Side-chain edits in a minibinder against a CBS domain-containing protein

The target is a CBS domain-containing protein from Desulfuribacillus, possibly one domain of the full protein, with the sequence: MLLVSEFRNTPAVTVEPSTSLKECLDIMERERFRHLLVIEAGKLVGIVVRKDIEGALRQPSRYPETPVEWVMSKNLVTVNNDTSLLDALKLMKKYKYSGLPVMDGDQVAGMFTETDVVKAFIAIIERENIS

The starting design is a 72-residue minibinder with the sequence: DDDDDDDDDIPSLFLRLYDLVKAGKSDKEINKAGRKFLKKLVEITDDEDVKQFLMRNPNEIIKALKRAFRRQ

Computed backbone of the complex, before any changes:
């Protein structure tokens, strides 16, 4: 069985709710990440992906200075180390995220991303070719 | 269309391929979905050796994925 814990290797990148959309995009471009976790008082309160920010900025009433909390998803979609690869992919499709926070209890342990999915598929292919 | 582009992300392409395999659809349908999935994997991988592997062996990779998905 293929689990998130076997393939996740991406650290979480975090911001505060007041962080502007412009700064979020700058962080994503500089760090080459497409996902930001919004942490308030040590707790995960939101998730945002680049495409959500870009979509919001196409709206006439949204500006680069807008705090990320106005755009972020508050419907927290997370996985843990025991979540199957298939279930993680279903969540990514449903919510249109290319990565999910991986939780250990209440704490963010990391991210499971499209890069980790590529690693998982390479491992699957290699396993099948061994025989 | 932008909506069609959303359907071309990795989770959507994987699940489409997975569903076609589990439903026992034709090899033609599975291969079409599989090649689209592999094209997207090539697009997103930074590792040139992995990229060349994916591009060189598409039919064998799809066969391997079919076997793996049927075990799930």
């Amino acid at each position: 069985m293929l689990l998130v814990s076997e393939f996740r290797n991406t650290p979480a990148v975090t911001v505060e709710p007041s962080t502007s959309l412009k700064e979020c995009l700058d962080i994503m471009e500089r760090e080459r990440f497409r996902h930001l976790l919004v942490i308030e008082a040590g707790k995960l309160v939101g998730i945002v992906v680049r495409k959500d920010i870009e979509g919001a900025l196409r709206q006439p009433s949204r500006y680069p200075e807008t705090p990320v909390e106005w755009v972020m998803s508050k419907n927290l979609v997370t996985v843990n180390n025991d979540t199957s690869l298939l279930d993680a992919l279903k969540l990514m499709k449903k919510y249109k995220y290319s990565g999910l926070p991986v939780m250990d209890g209440d704490q963010v342990a990391g991210m499971f991303t499209e890069t980790d999915v590529v690693k998982a598929f390479i491992a699957i292919i290699e396993r099948e070719n061994i025989s | 269309d932008d909506d069609d582009d959303d359907d071309d992300d990795i989770p959507s392409l994987f699940l489409r391929l997975y569903d076609l395999v589990k439903a026992g659809k034709s090899d033609k349908e599975i291969n079409k979905a599989g090649r689209k999935f592999l094209k997207k994997l090539v697009e997103i991988t930074d590792d040139e050796d992995v990229k060349q592997f994916l591009m060189r062996n598409p039919n064998e990779i799809i066969k391997a994925l079919k076997r793996a998905f049927r075990r799930q």

The site lies mainly on two helical stretches of the target. One presents Leu86, Leu89, Lys90, Met92 and Lys93, and is met by helix 1 of the binder. The other runs from Glu114 through Val117, Val118, Phe121, Ile122 and Ile125 to Glu128, and is touched by all four binder helices. Every structure here, and every gain, loss or neutral effect, is computed rather than measured. Each variant is compared with the parent sequence, the best design up to that point, and all edits are in the binder.

1. Under L15H and L54M, the predicted affinity moves downward. Leu15 in helix 1 lies against the target's Lys90 and Lys93, whose long hydrocarbon stems offer a nonpolar surface. His15 loses Lys93 and turns to Leu86, Leu89 and Lys90. In helix 3, Leu54 only grazes the target's Ile122, and Met54 has no lasting contact. A polar ring may be a poor match for the leucine patch, but the two edits cannot be separated. The parent sequence stands.

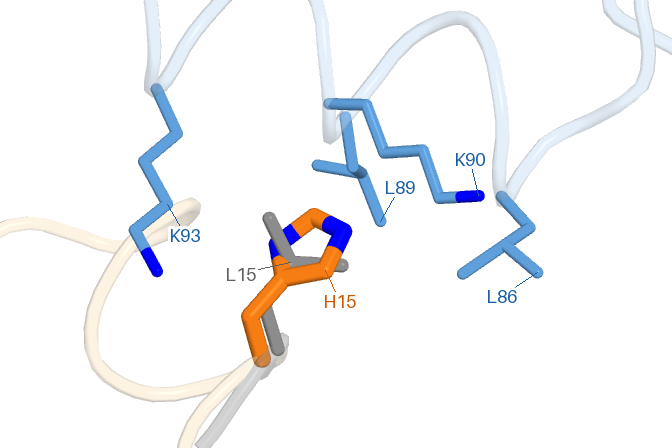
L15H near the target's Leu86, Leu89, Lys90 and Lys93, with the old side chain gray, the new one orange and target residues blue. These views use one predicted model apiece and draw its polar contacts as dashes; the description keeps to bonds found in a majority of the models.

2. The pair Y18F and A64F appears detrimental to predicted binding. Phe18 in helix 1 touches the target's Leu86 just as Tyr18 does. In helix 4, replacing Ala64 with a large ring adds the target's Ile125 to the existing contact with Glu128, but the binder's Ala68 loses its hold on that glutamate. The ring may be displacing the helix, although Y18F could also contribute. Neither edit is kept.

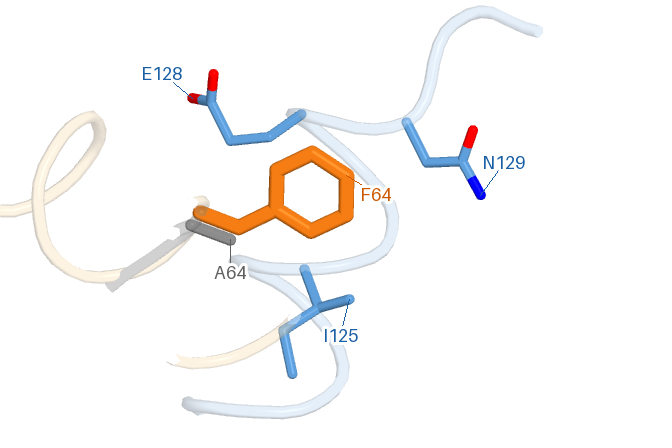
A64F with the target's Ile125, Glu128 and Asn129.

3. What F14R and Y18F do is sharply reduce predicted binding. In the parent sequence, Phe14 of helix 1 sits among the target's Leu86, Leu89 and Phe121. The variant cannot be placed reliably on the target, so no new contacts can be described. The likeliest explanation is the cost of burying a charged arginine among nonpolar residues, since Y18F removes only a hydroxyl and is compatible with a defined complex in variant 2. Both edits are dropped.

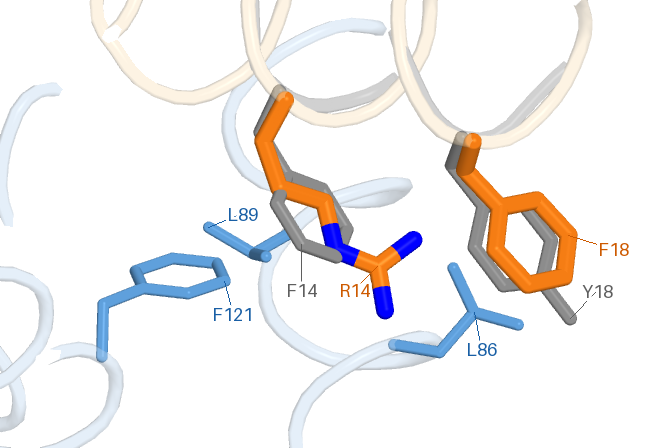
F14R and Y18F with the target's Leu86, Leu89 and Phe121.

4. With I10Q and R71H, the affinity is expected to fall. Ile10 in helix 1 rests on the target's Glu114 and Val117, whereas the polar Gln10 retains only Val117. In helix 4, Arg71 forms a salt bridge with the target's Glu128, which the shorter, mostly uncharged histidine scarcely reaches. Either the lost packing or the lost charge pair could account for the decline, and the parent sequence is retained.

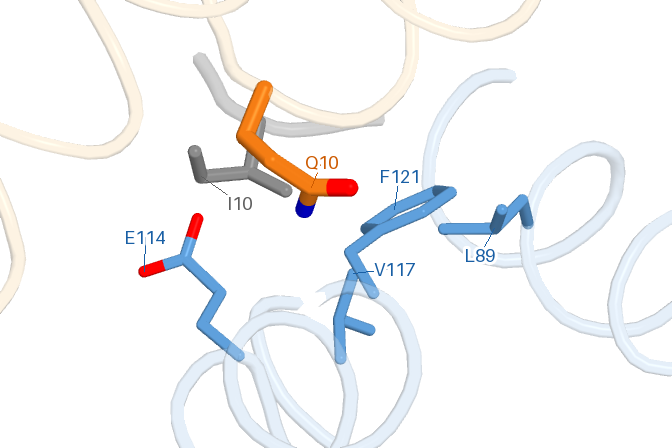
I10Q with the target's Leu89, Glu114, Val117 and Phe121.

5. L41Y alone appears harmful to binding in the prediction. Leucine and tyrosine at this helix 2 position both contact the target's Val118. The differences lie elsewhere: helix 1 picks up contacts with the target's Leu89 and Glu114, while the binder's Phe53 leaves Ile125. A rigid, bulky ring may fit poorly here and shift the neighboring helices. Leu41 stays.

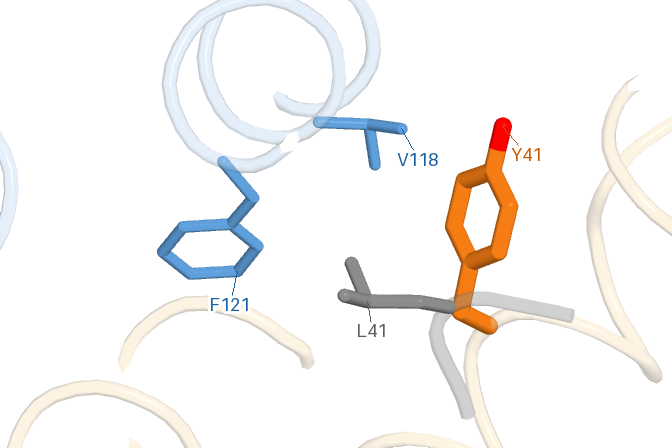
L41Y beside the target's Val118 and Phe121.

6. I44G essentially leaves computed binding as it was. Ile44 in helix 2 covers the target's Glu114 and Val118. Glycine has no side chain to do so, and the binder's Ile10 also loses Glu114. That so much can be removed with so little effect suggests that this end of the site contributes modestly. With no gain, the edit is not adopted.

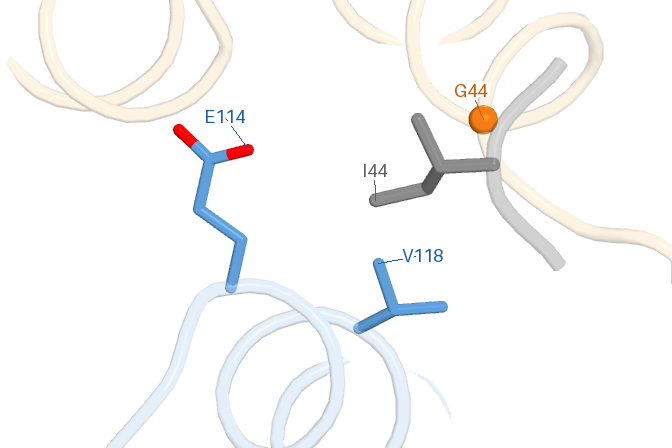
I44G with the target's Glu114 and Val118.

7. Under A64E and R71A, the modelled affinity declines. Glu64 places a negative charge close to the target's Glu128, where a neutral alanine had been. Ala71 gives up the salt bridge to the same residue, and the binder's Ala68 loses contact with it too. Repulsion and lost attraction are both plausible causes, and their shares are unknown. The parent sequence is unchanged.

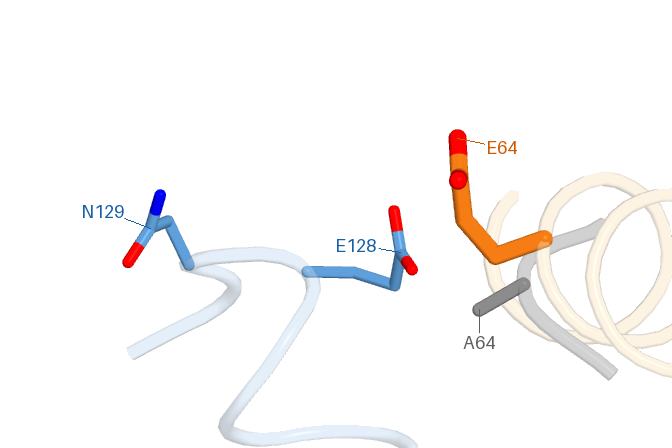
A64E next to the target's Glu128 and Asn129.

8. F14L appears unfavorable for predicted binding. Leu14 still touches the target's Leu89 and Phe121 but falls short of Leu86. New contacts from the binder's Leu15 to Leu89 and from Leu65 to Phe121 do not compensate. Because this edit stands alone, it suggests that nonpolar character is insufficient at position 14 and that the size or flat face of an aromatic ring matters. Phe14 remains.

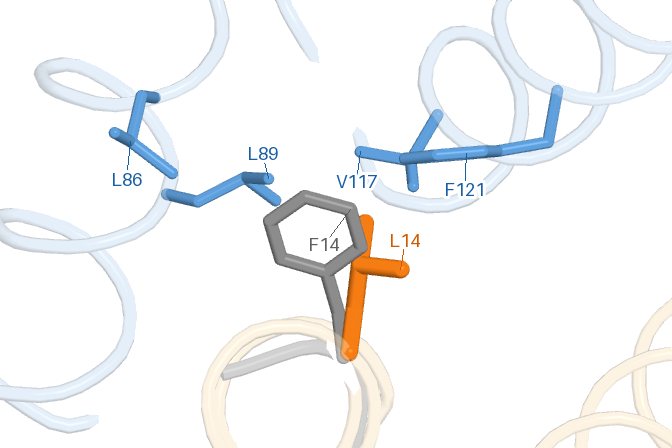
F14L among the target's Leu86, Leu89, Val117 and Phe121.

9. What F53I does is leave the expected binding about level. Phe53 in helix 3 leans on the target's Ile125, while the shorter, branched isoleucine makes no persistent contact with the target. This ring therefore seems far more dispensable than the one at position 14. The edit is not carried forward.

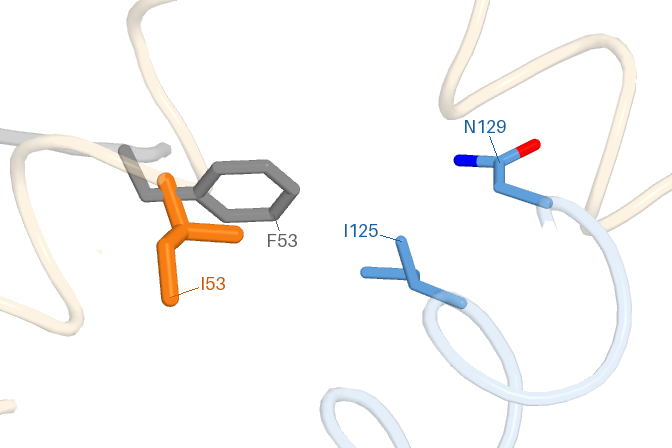
F53I with the target's Ile125 and Asn129.

10. Under F14Y and L41M, the predicted affinity moves upward. Tyr14 keeps an aromatic ring on the target's Leu89, but exchanges Leu86 and Phe121 for Val117. Met41 preserves the contact with Val118 and extends to Phe121. An unbranched, flexible methionine may settle into a space that the tyrosine of variant 5 fits poorly, although this pair does not show which edit is responsible. The variant becomes the parent sequence.

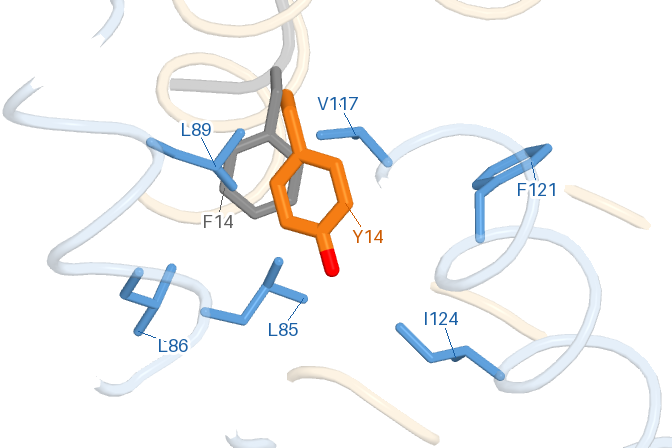
F14Y with target residues including Leu86, Leu89, Val117 and Phe121.

11. Y14F together with Q72S appears inconsequential for predicted binding. The restored Phe14 touches the target's Leu89 without Val117. At the binder's C-terminus, Ser72 loses the contact that Gln72 makes with Leu2 in a target loop. Unless the effects cancel, neither the tyrosine hydroxyl nor this terminal contact counts for much. The parent sequence keeps Tyr14 and Gln72.

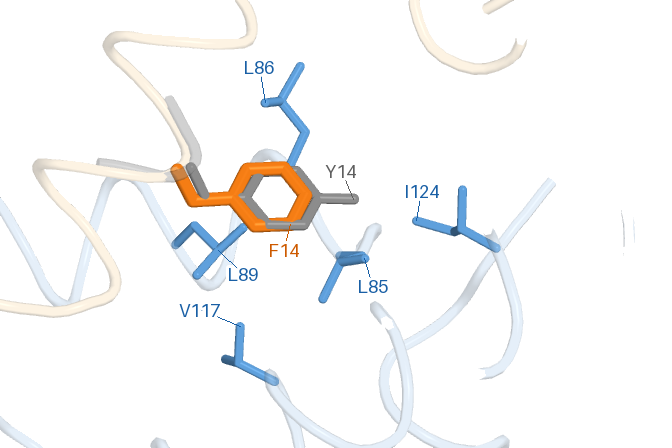
Y14F with target residues including Leu86, Leu89 and Val117.

12. V50L and F53M, both in helix 3, leave modelled binding much as it was. Leu50 meets the target's Ile122 as Val50 does. Phe53 spans Ile122 and Ile125 in the current parent sequence, whereas Met53 only brushes Ile125. As in variant 9, this part of the helix seems to accept different nonpolar side chains. Neither edit is retained.

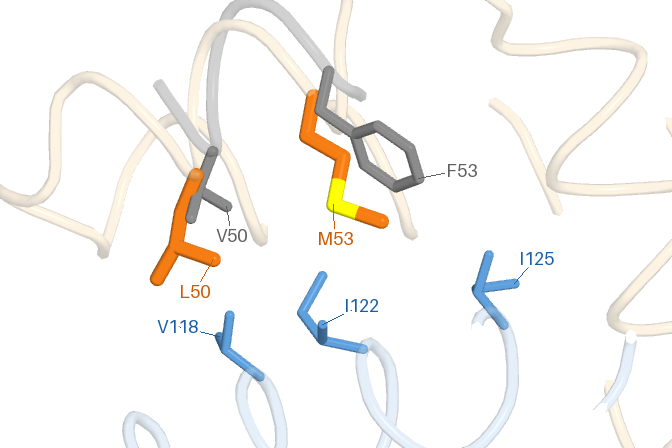
V50L and F53M with the target's Val118, Ile122 and Ile125.

13. Under L13A and Y14F, the computed affinity hardly moves. Neither leucine nor alanine at binder position 13 engages the target consistently. Phe14 returns to the target's Leu86, Leu89 and Phe121, and a salt bridge appears between the binder's Asp6 and the target's Lys96, with no net benefit. Phenylalanine has now twice performed like tyrosine, which points toward Met41 as the source of the gain in variant 10, though no variant tests L41M alone. The parent sequence stands.

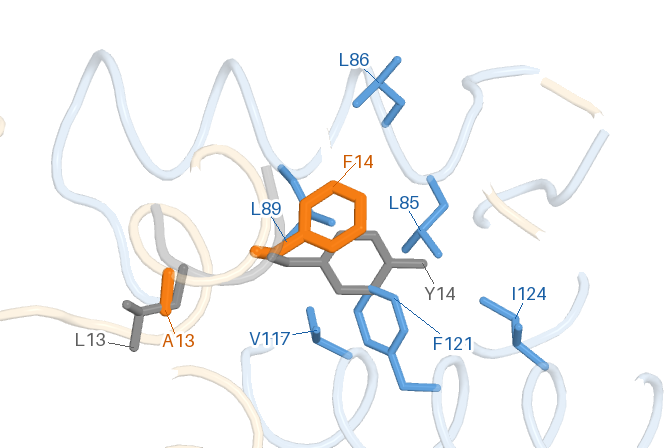
Y14F and L13A with target residues including Leu86, Leu89, Val117 and Phe121.

14. P11A appears beneficial to predicted binding. Ala11 retains proline's contacts with the target's Leu89, Met92 and Lys93. It loses Glu114, which the binder's Ile44 now touches. The contacts alone do not explain the gain. Alanine is small, favors helices and restores a backbone amide hydrogen, so it may let the start of helix 1 sit more comfortably on the target. The edit enters the parent sequence.

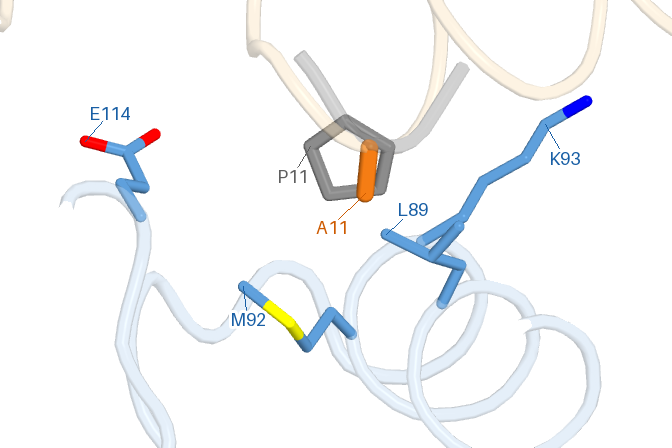
P11A against the target's Leu89, Met92, Lys93 and Glu114.

15. What L15W and F53E do is lower the expected affinity. Trp15 keeps leucine's contacts with the target's Leu89, Lys90 and Lys93 and adds Leu86, which the binder's Tyr18 loses. Glu53 abandons the target's Ile122, Ile125 and Ile130, and the binder's Leu38 and Leu54 both come away from Phe121. Since position 53 can lose contacts harmlessly, crowding by tryptophan or a charge beside the isoleucines is a more likely cause. Both edits are discarded.

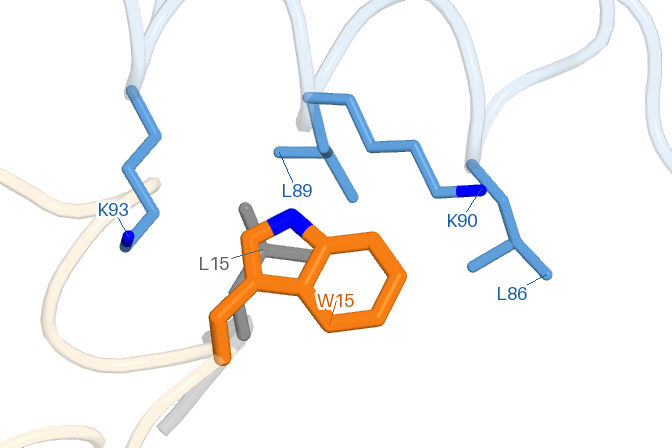
L15W with the target's Leu86, Leu89, Lys90 and Lys93.

16. Under Y18S and L65M, the predicted affinity stays about the same. Ser18 is too short to maintain contact with the target's Leu86. In helix 4, Met65 keeps Phe121 but lets go of Ile125, and the binder's Leu38 and Leu54 again lose Phe121. These contacts seem expendable here, which also cautions against blaming their loss for the outcome of variant 15. The parent sequence is kept.

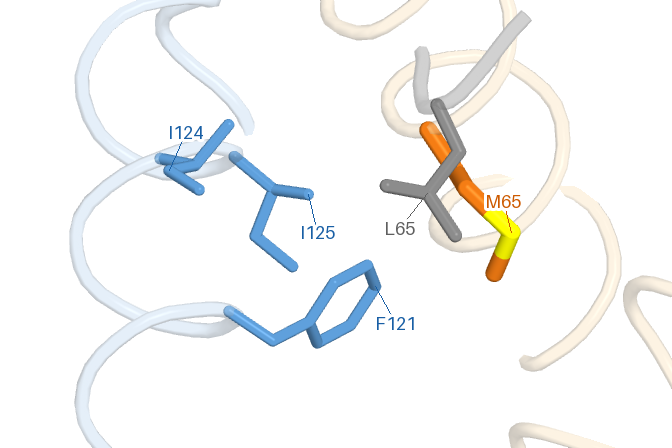
L65M with the target's Phe121, Ile124 and Ile125.

17. The pair F37L and E60Q appears favorable for modelled binding. Leu37 in helix 2 touches the target's Phe121, as Phe37 does. In helix 4, Glu60 only skims the target's Ile130, and Gln60 only skims Asn129, so the contacts offer little explanation. A smaller side chain might ease packing around Phe121, or removing a negative charge might help near the target's Glu128. Both edits are carried forward.

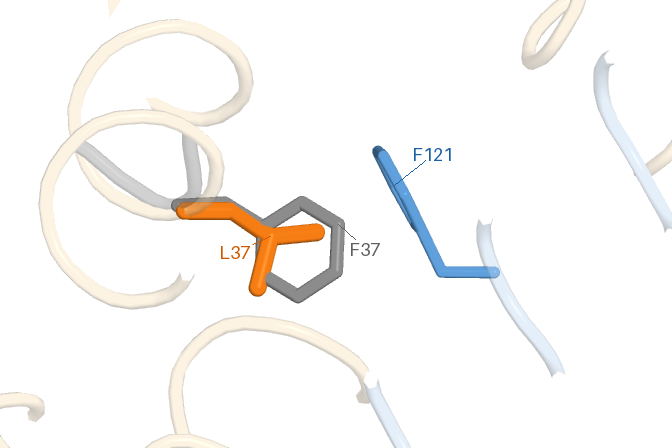
F37L beside the target's Phe121.

Variant 17 is the best design overall. It carries P11A, F14Y, F37L, L41M and E60Q, has a confidently modelled interface, and is predicted to bind far better than the starting design.

Its sequence is: DDDDDDDDDIASLYLRLYDLVKAGKSDKEINKAGRKLLKKMVEITDDEDVKQFLMRNPNQIIKALKRAFRRQ

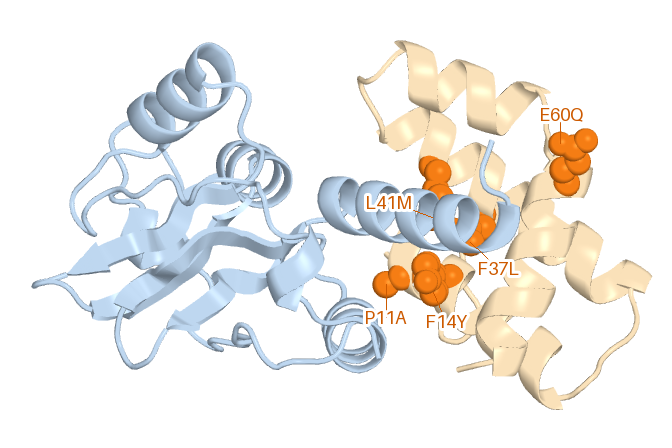
The whole final complex, with the target pale blue, the binder pale orange and the side chains that differ from the start as orange spheres.

For this target, the predictions favor a well-fitted nonpolar interface around Leu89 and Phe121. Binder position 14 needs an aromatic ring, either phenylalanine or tyrosine, and position 11 does better with alanine than with proline against the target's Leu89, Met92 and Lys93. In the best design, the binder's Leu37, Leu38, Met41, Leu54, Ile61 and Leu65 surround Phe121, with the flexible Met41 also reaching Val118.

On the evidence of paired edits, the predictions also favor keeping the binder's Ile10 and Leu15, a small neutral residue at 64, and Arg71, which joins Arg67 in pairing with the target's Glu128. Binder positions 13, 18, 44, 50 and 72 seem more forgiving, as does 53 if it stays nonpolar. The changes to avoid most clearly are leucine at 14 and tyrosine at 41. Arginine at 14, histidine or tryptophan at 15, glutamate at 53, and bulk or negative charge at 64 each occur only in pairs predicted to bind less well, and are best avoided too.